# Varying a nanobody against a DUF4145 protein

A tryptophan, the only one in its chain, sits on a helix of the target, a DUF4145 domain-containing protein from Actinomycetes. Hydrophobic and acidic side chains surround it, and a nanobody is modelled against this patch. All structures and binding effects here are inferred by computation, not observed.

Target: MTPIVQVREDFGSGYEADRPGIYYPSPRRISLAVPRDIRAEFSEARKCFEAKAYRAAVVMVRRTLEGTCVDQGATKRNLAANLQEMKESGKIDGVLAEWADLLRIAGNAGAHFGKEVSAQDAEDALDFAEALIDHIYVLRARFGEFKARHQPSTKDA

Starting nanobody: QVQLAESGGGLVQPGGSLRLSCSASGGIDSLNYVGWYRQAPGKQRELVASIYDGWVEYTNYADSVKGRFTISRDNVEKRVYLEMNNLKPEDTAVYYCNAFKRGVNYWGQGTQVTVSS

In silico complex, binder last:
């Protein structure tokens, strides 16, 4: 596996998640830069978590990740192949690529009969997915807009 | 806030061994995901090995270190280790412990590993 270093530079909403107390205060919302269908899938995952349906929350996180891969143009038959394609194209790298692999594996394990999913497990899954979504749709978009405004026009337009 | 501390770096000859250790404020056992990354001068930081201990057990290794490095977690000593064997000059880098908690990445200050004749 090729290591990736860029995640440390993310400006994702995760920095505010360190505070003691409830991870999901009601006003926390996913950016509108994220496509509506993907926002809906992730919002469902949060509802499952709030209802203490932790196995369901992890399943919904996996659905969110699958939708994200499809929206980003991945064309493979399964999530593992789609995540690999995203890594190779540079859409995810570094720690984000690790988290994507974890969500893929965890989604499979969460569907296994008899497997317990704790509140911490579900929270980890939601945190990873949110960081991935923020990176793909919010941080890359802001960086792209910044480059477009500040780059010579002849080669980057 | 999570504070990570690495130890165990140093100078070693090719073929030698080192064991890196990572600890965290509040205990490393409260962190399900821990990774080791390294950065050589002029290169991007790269994954070396990672371990996740939650609803799944997961370990991962960079291809360049498979069979030579082992990541492990010790819940009694409350540390995550990177056992590095058969070290090569290309393993020379600053090694960083990484953890993820509540949407935030945490990085230690790094420990230098130098493999030189």
């Amino acid at each position: 596996m090729t290591p990736i270093v860029q995640v440390r530079e993310d400006f994702g909403s995760g920095y505010e998640a360190d505070r003691p107390g409830i991870y999901y205060p009601s006003p926390r919302r996913i950016s509108l830069a994220v496509p509506r269908d993907i926002r809906a899938e992730f919002s469902e995952a949060r509802k499952c978590f709030e209802a203490k349906a932790y196995r369901a929350a992890v399943v919904m996180v996996r659905r969110t990740l699958e939708g994200t891969c499809v929206d980003q143009g991945a064309t493979k038959r399964n999530l593992a192949a789609n995540l690999q394609e995203m890594k190779e194209s540079g859409k995810i790298d570094g720690v984000l690529a690790e988290w994507a692999d974890l969500l893929r594996i965890a989604g499979n394990a969460g569907a296994h009969f008899g497997k317990e999913v704790s509140a911490q497990d579900a929270e980890d899954a939601l945190d990873f997915a949110e960081a991935l979504i923020d990176h793909i749709y919010v941080l890359r978009a802001r960086f792209g807009e910044f480059k477009a405004r500040h780059q010579p026009s002849t080669k980057d337009a | 806030q999570v504070q990570l501390a690495e130890s165990g770096g140093g100078l070693v000859q090719p073929g030698g061994s080192l064991r890196l250790s990572c600890s965290a404020s509040g205990g490393i056992d409260s962190l399900n995901y821990v990774g080791w990354y390294r950065q050589a001068p002029g290169k991007q930081r790269e994954l070396v090995a990672s371990i996740y201990d939650g609803w799944v057990e997961y370990t991962n290794y960079a291809d360049s270190v498979k069979g030579r490095f082992t990541i492990s977690r010790d819940n009694v000593e409350k540390r995550v280790y990177l056992e590095m064997n058969n070290l090569k000059p290309e393993d020379t880098a600053v090694y960083y412990c990484n953890a993820f908690k509540r949407g935030v990445n945490y990085w230690g200050q790094g420990t230098q590993v130098t493999v030189s004749s």

Numbering is sequential along each chain, not by an antibody scheme. Mutations are always in the nanobody. Each variant is built on, and compared with, the best design so far, called the baseline.

## Tyr52Ile + Gly54Glu

Predicted affinity falls sharply, and no reliable pose emerges. In CDR2, Tyr52 had packed against target Leu102 and Phe128 and hydrogen-bonded to Asp124, while Gly54 grazed Asp121. Losing the ring or placing an acid beside an acid could be responsible.

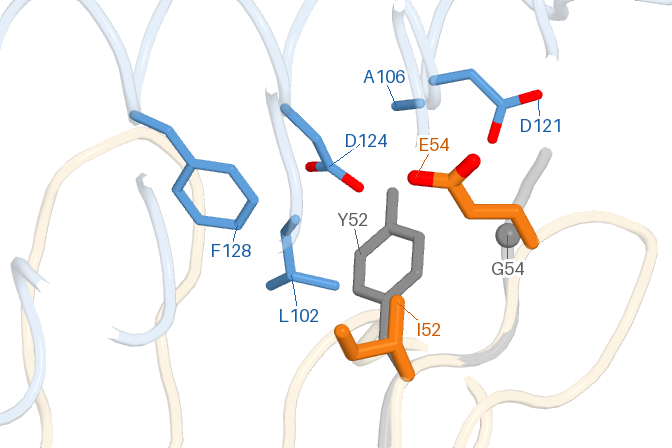
Tyr52Ile + Gly54Glu on the earlier pose near target Leu102, Asp121, Asp124 and Phe128, with old side chains gray, new ones orange and target residues blue. These views use one predicted model apiece and draw its polar contacts as dashes; the discussion ignores those that don't recur across predictions.

## Tyr52Phe + Arg102Lys

Predicted affinity holds steady. Phe52 keeps only the contact with target Leu102. In CDR3, Lys102 lacks the arginine's salt bridge to target Glu123 and its packing on Asp18. Neither lost polar contact appears essential, though the pose also shifts.

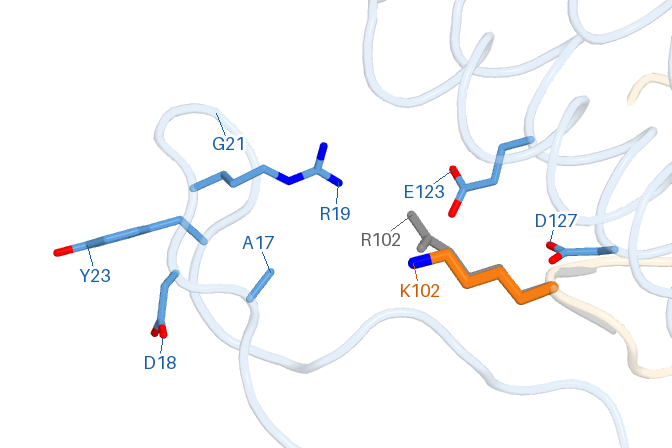
Arg102Lys near target Asp18, Glu123 and Asp127.

## Asn105Val

There is little change in predicted affinity. Both side chains rest on target Trp99, so this CDR3 position seems to accept a polar or a hydrophobic residue.

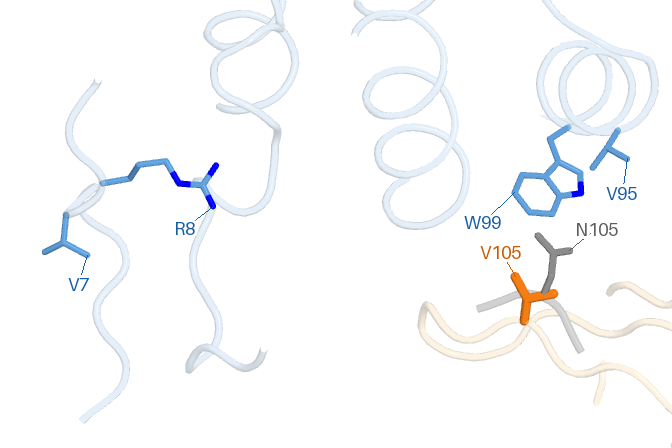
Asn105Val near target Val95 and Trp99.

## Tyr52Trp + Lys101Arg

Predicted affinity rises, and this pair becomes the baseline. Trp52 packs on target Leu102 and Ala106, giving up the tyrosine's contacts with Phe128 and Asp124. In CDR3, Lys101 had no steady partner, whereas Arg101 lies against target Gln120 and forms salt bridges with Glu123 and Asp124. Its broad guanidinium group plausibly suits neighbouring acids, but the mutations share the credit.

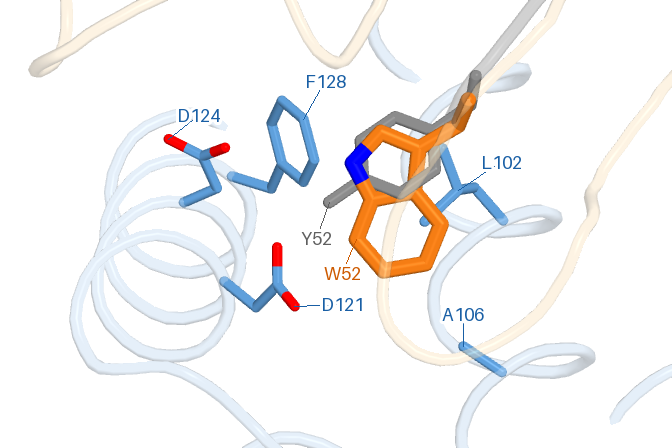
Tyr52Trp near target Leu102, Ala106, Asp124 and Phe128.

## Phe100Met

This mutation lowers predicted affinity. Methionine touches the same target residues as the CDR3 phenylalanine: Trp99, Asp127 and Phe128. However, the pose shifts and nanobody Arg101 loses its salt bridge to Glu123. A rigid ring may fit between the target's aromatics better than a flexible chain.

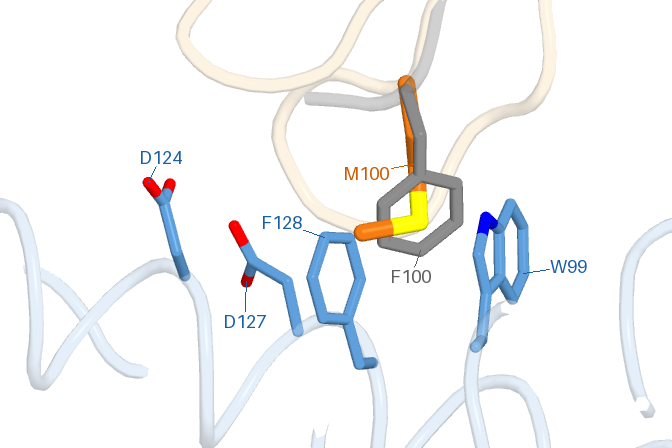
Phe100Met near target Trp99, Asp127 and Phe128, with the old binder laid onto the new pose.

## Trp55Asp

Predicted affinity falls steeply, leaving no dependable pose. Trp55 in CDR2 had covered target Val58, Ala106, Val117 and Asp121 and hydrogen-bonded to the Ala106 backbone. Aspartate probably fails to cover that surface and may repel Asp121.

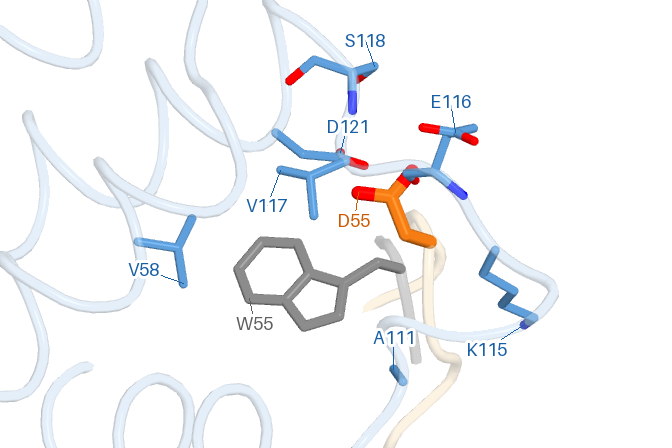
Trp55Asp on the earlier pose near target Val58, Val117 and Asp121.

## Phe100Gly

The fall in predicted affinity is large, and the complex cannot be modelled with confidence. Glycine leaves no side chain to meet target Trp99, Asp127 and Phe128, and may also loosen CDR3.

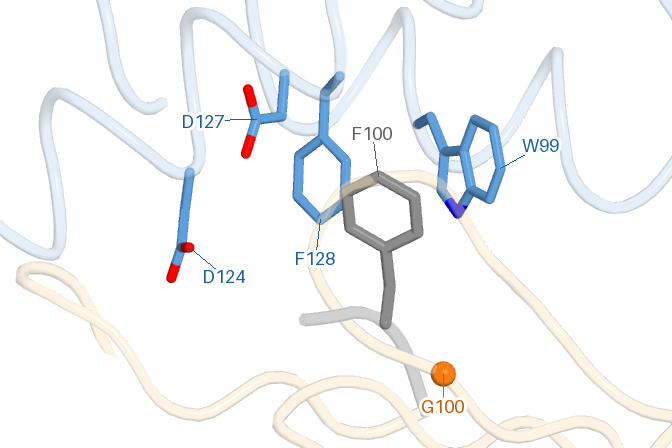
Phe100Gly near target Trp99, Asp127 and Phe128.

## Tyr33Trp

Predicted affinity rises, so Trp33 joins the baseline. The CDR1 tyrosine had packed on target Glu98, Trp99, Leu102 and Phe128. Tryptophan keeps the hydrophobic partners and trades Glu98 for Val95, suggesting that its larger ring better covers this nonpolar patch. As the pose adjusts, nanobody Arg101 gains a hydrogen bond to the target's Gln120 backbone.

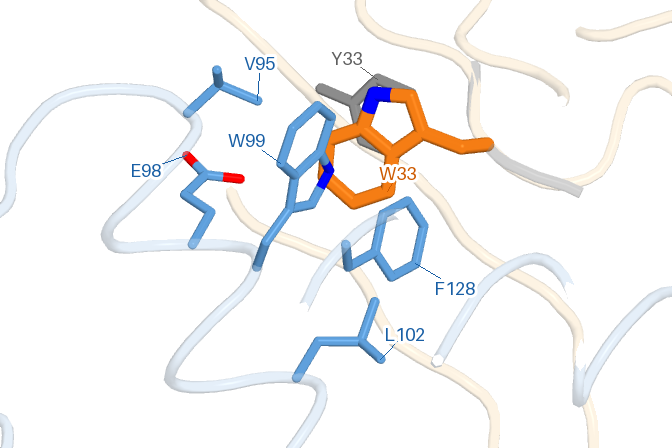
Tyr33Trp near target Val95, Trp99, Leu102 and Phe128, with the old binder laid onto the new pose.

## Trp55Asp + Arg101Val

Predicted affinity falls a long way, with no credible pose. The pair removes both the ring lying on target Ala106 and Val117 and the charge that paired with Glu123 and Asp124. Trp55Asp was this disruptive alone, so the cost of Val101 is unknown.

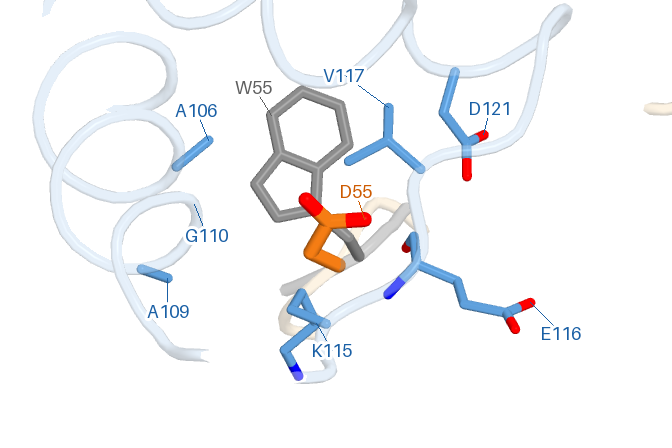
Trp55Asp on the earlier pose near target Ala106, Lys115, Val117 and Asp121.

## Asp29Asn

The variant matches the baseline in predicted affinity. Asp29 in CDR1 only brushed target Gln120, and asparagine finds no lasting contact. Nanobody Asn32 and Arg101 lose hydrogen bonds to target Asp121 and Gln120, respectively, at no evident cost.

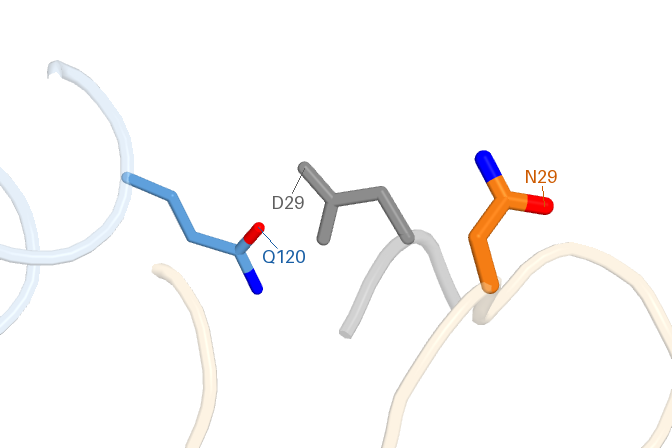
Asp29Asn near target Gln120.

## Val56Ile + Phe100Leu

Together these cause a large fall in predicted affinity. Ile56 in CDR2 adds target Ile105 to the valine's contact with Ala106. Leu100 retains Trp99 and Phe128 but loses Asp127. Earlier results at position 100 point to the missing ring, although Ile56 may contribute.

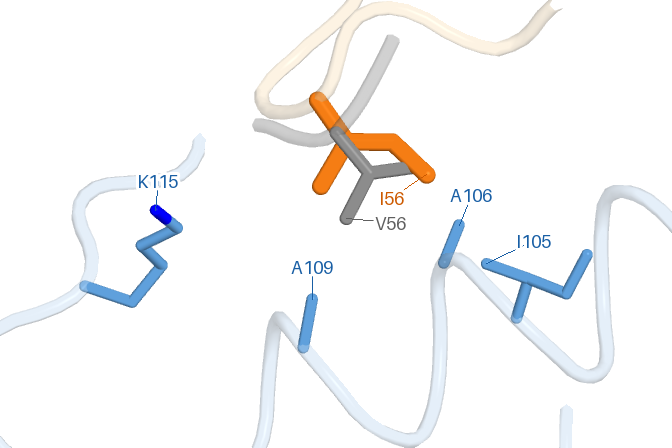
Val56Ile near target Ile105 and Ala106.

## Trp33Phe + Ser50Arg

Predicted affinity falls markedly. Phe33 no longer reaches target Val95. In CDR2, Arg50 replaces serine's hydrogen bond to target Glu98 with a salt bridge, but the pose moves and nanobody Trp52 loses Asp124 and Phe128. The arginine may be too bulky, or the smaller ring may cost too much packing.

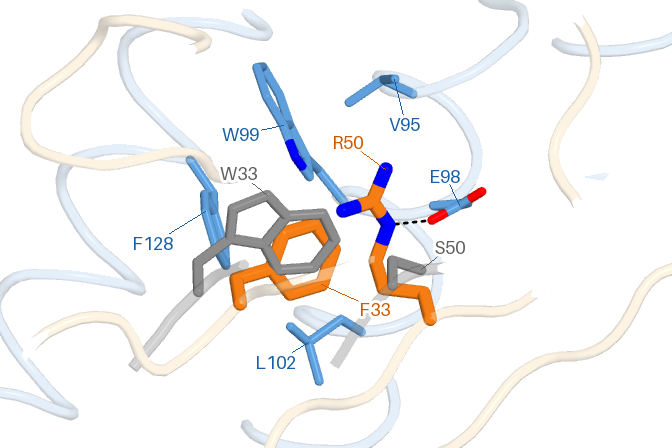
Trp33Phe + Ser50Arg near target Val95, Glu98, Trp99 and Phe128.

## Asn32Pro + Arg101Tyr

Here predicted affinity falls far below the baseline. Proline in CDR1 cannot donate the hydrogen bond that Asn32 made to target Asp121. Tyr101 has no stable contact, forfeiting the salt bridges to Glu123 and Asp124. Both mutations withdraw partners from the acidic helix, a likely reason for the loss.

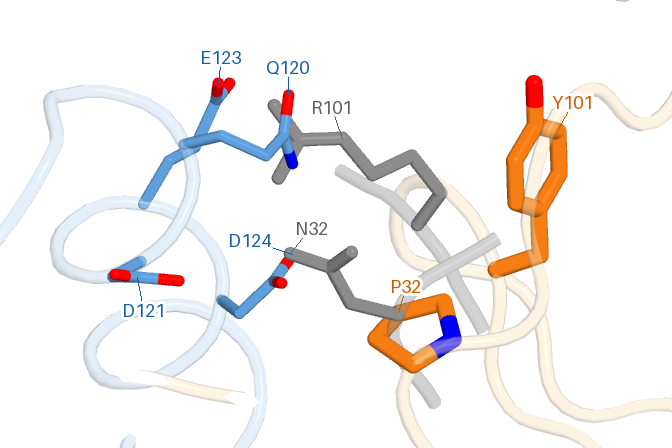
Asn32Pro + Arg101Tyr near target Gln120, Asp121, Glu123 and Asp124.

## Asn32Arg + Tyr58His

Predicted affinity rises, and both mutations are carried forward. Where Asn32 hydrogen-bonded to target Asp121, Arg32 forms salt bridges with Asp121 and Asp124 and packs on Gln120. His58 in CDR2 preserves the tyrosine's hydrogen bond to target Glu98 and its packing on Leu102, but loses Ile105. The added charge is the likelier benefit, though neither mutation is tested alone.

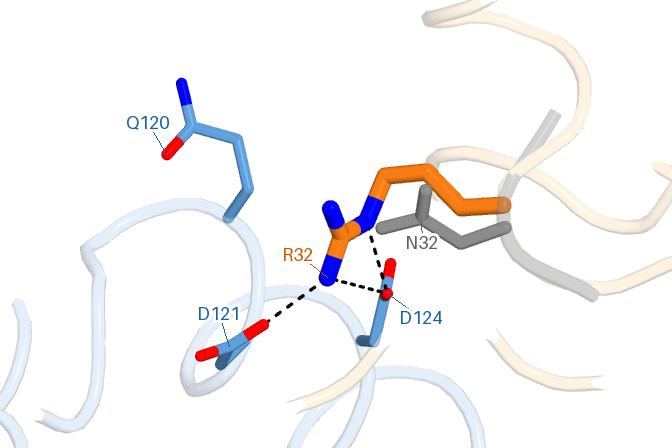
Asn32Arg near target Gln120, Asp121 and Asp124.

## Trp52Tyr + Val56Ala

Predicted affinity stays level, and the baseline stands. Tyr52 reproduces what tryptophan does in this design, packing on target Leu102, Asp124 and Phe128 and hydrogen-bonding to Asp124. Ala56 gives up valine's contact with target Ala106. Either ring seems adequate at 52, hinting that Arg101 supplied much of the earlier gain.

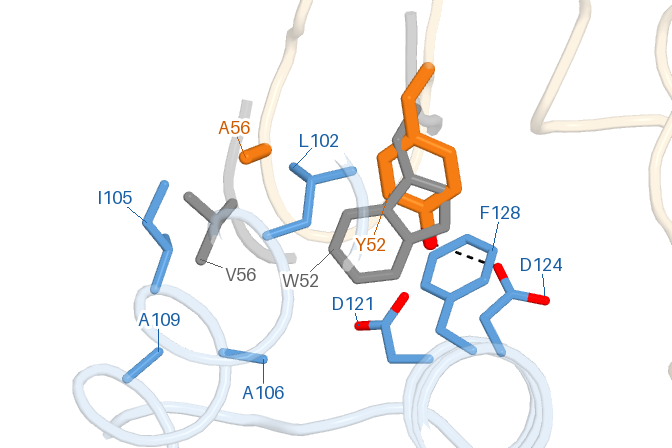
Trp52Tyr + Val56Ala near target Leu102, Ala106, Asp124 and Phe128.

## Gly103Lys

This leaves predicted affinity essentially unchanged. The CDR3 glycine only skimmed target Asp127, whereas lysine packs there and forms a salt bridge with Glu130. It also approaches the positive target Arg46, and nanobody Arg102 loses its backbone hydrogen bond to Asp127. These effects may cancel.

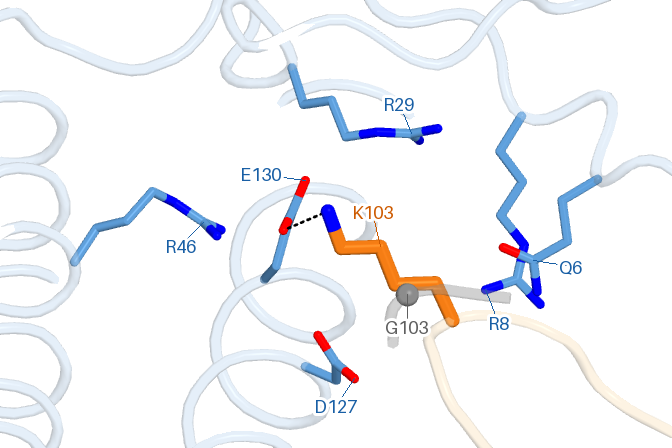
Gly103Lys near target Arg46, Asp127 and Glu130.

## Gly54Ala

Predicted affinity falls sharply. Both residues make only glancing contact with target Asp121, which does not explain the result. The pose shifts, however, and nanobody Arg101 loses its salt bridges to Glu123 and Asp124. CDR2 may need a backbone shape that glycine allows, which would also fit the outcome with Glu54.

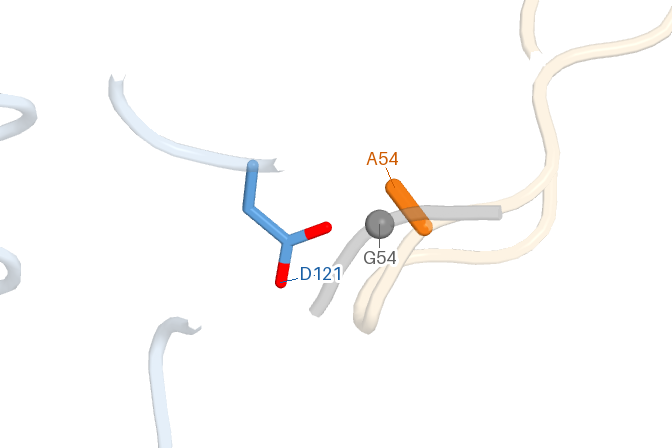
Gly54Ala near target Asp121.

## Phe100Arg + Arg101Thr

The result is a fall in predicted affinity. Arg100 still packs on target Trp99 and Phe128 and gains a salt bridge to Asp127, but Thr101 abandons Glu123 and Asp124. The new ion pair apparently cannot make up for losing both the ring and the charge at 101.

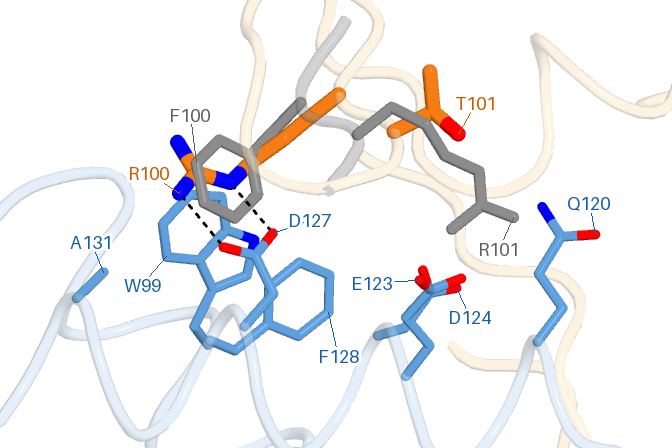
Phe100Arg + Arg101Thr near target Trp99, Glu123, Asp124, Asp127 and Phe128.

## The resulting design

The best design carries Asn32Arg + Tyr33Trp + Tyr52Trp + Tyr58His + Lys101Arg. Its interface is confidently modelled, and its predicted affinity is far above that of the start.

Final nanobody: QVQLAESGGGLVQPGGSLRLSCSASGGIDSLRWVGWYRQAPGKQRELVASIWDGWVEHTNYADSVKGRFTISRDNVEKRVYLEMNNLKPEDTAVYYCNAFRRGVNYWGQGTQVTVSS

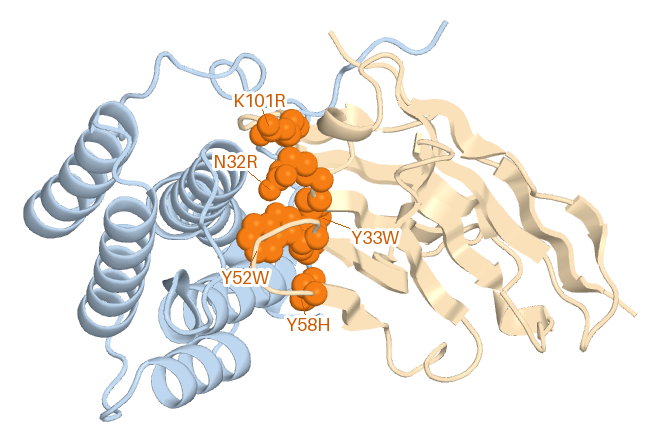
The final complex, with the target pale blue, the nanobody pale orange and mutated side chains as orange spheres.

## What this target wants from a binder

The predictions favor aromatic rings over the target's hydrophobic surface. Nanobody Trp33 spans target Val95, Trp99, Leu102 and Phe128, with Phe100 also meeting Trp99 and Phe128. Trp55 covers target Val58, Ala106 and Val117, and position 52 accepts tryptophan or tyrosine against Leu102.

They also favor arginines at nanobody positions 32 and 101, facing target Asp121, Glu123 and Asp124, although both arrived alongside other mutations. Target Glu98 is served by hydrogen bonds from nanobody Ser50, His58 and Asn60. The substitutions tried at nanobody positions 29, 102, 103 and 105 make little predicted difference.

The models argue against replacing nanobody Gly54, putting an acid at 55, removing the ring at 100 or giving up the charge at 101. An extra salt bridge is not enough in itself: those from positions 50, 100 and 103 each come with losses elsewhere and no gain in predicted affinity.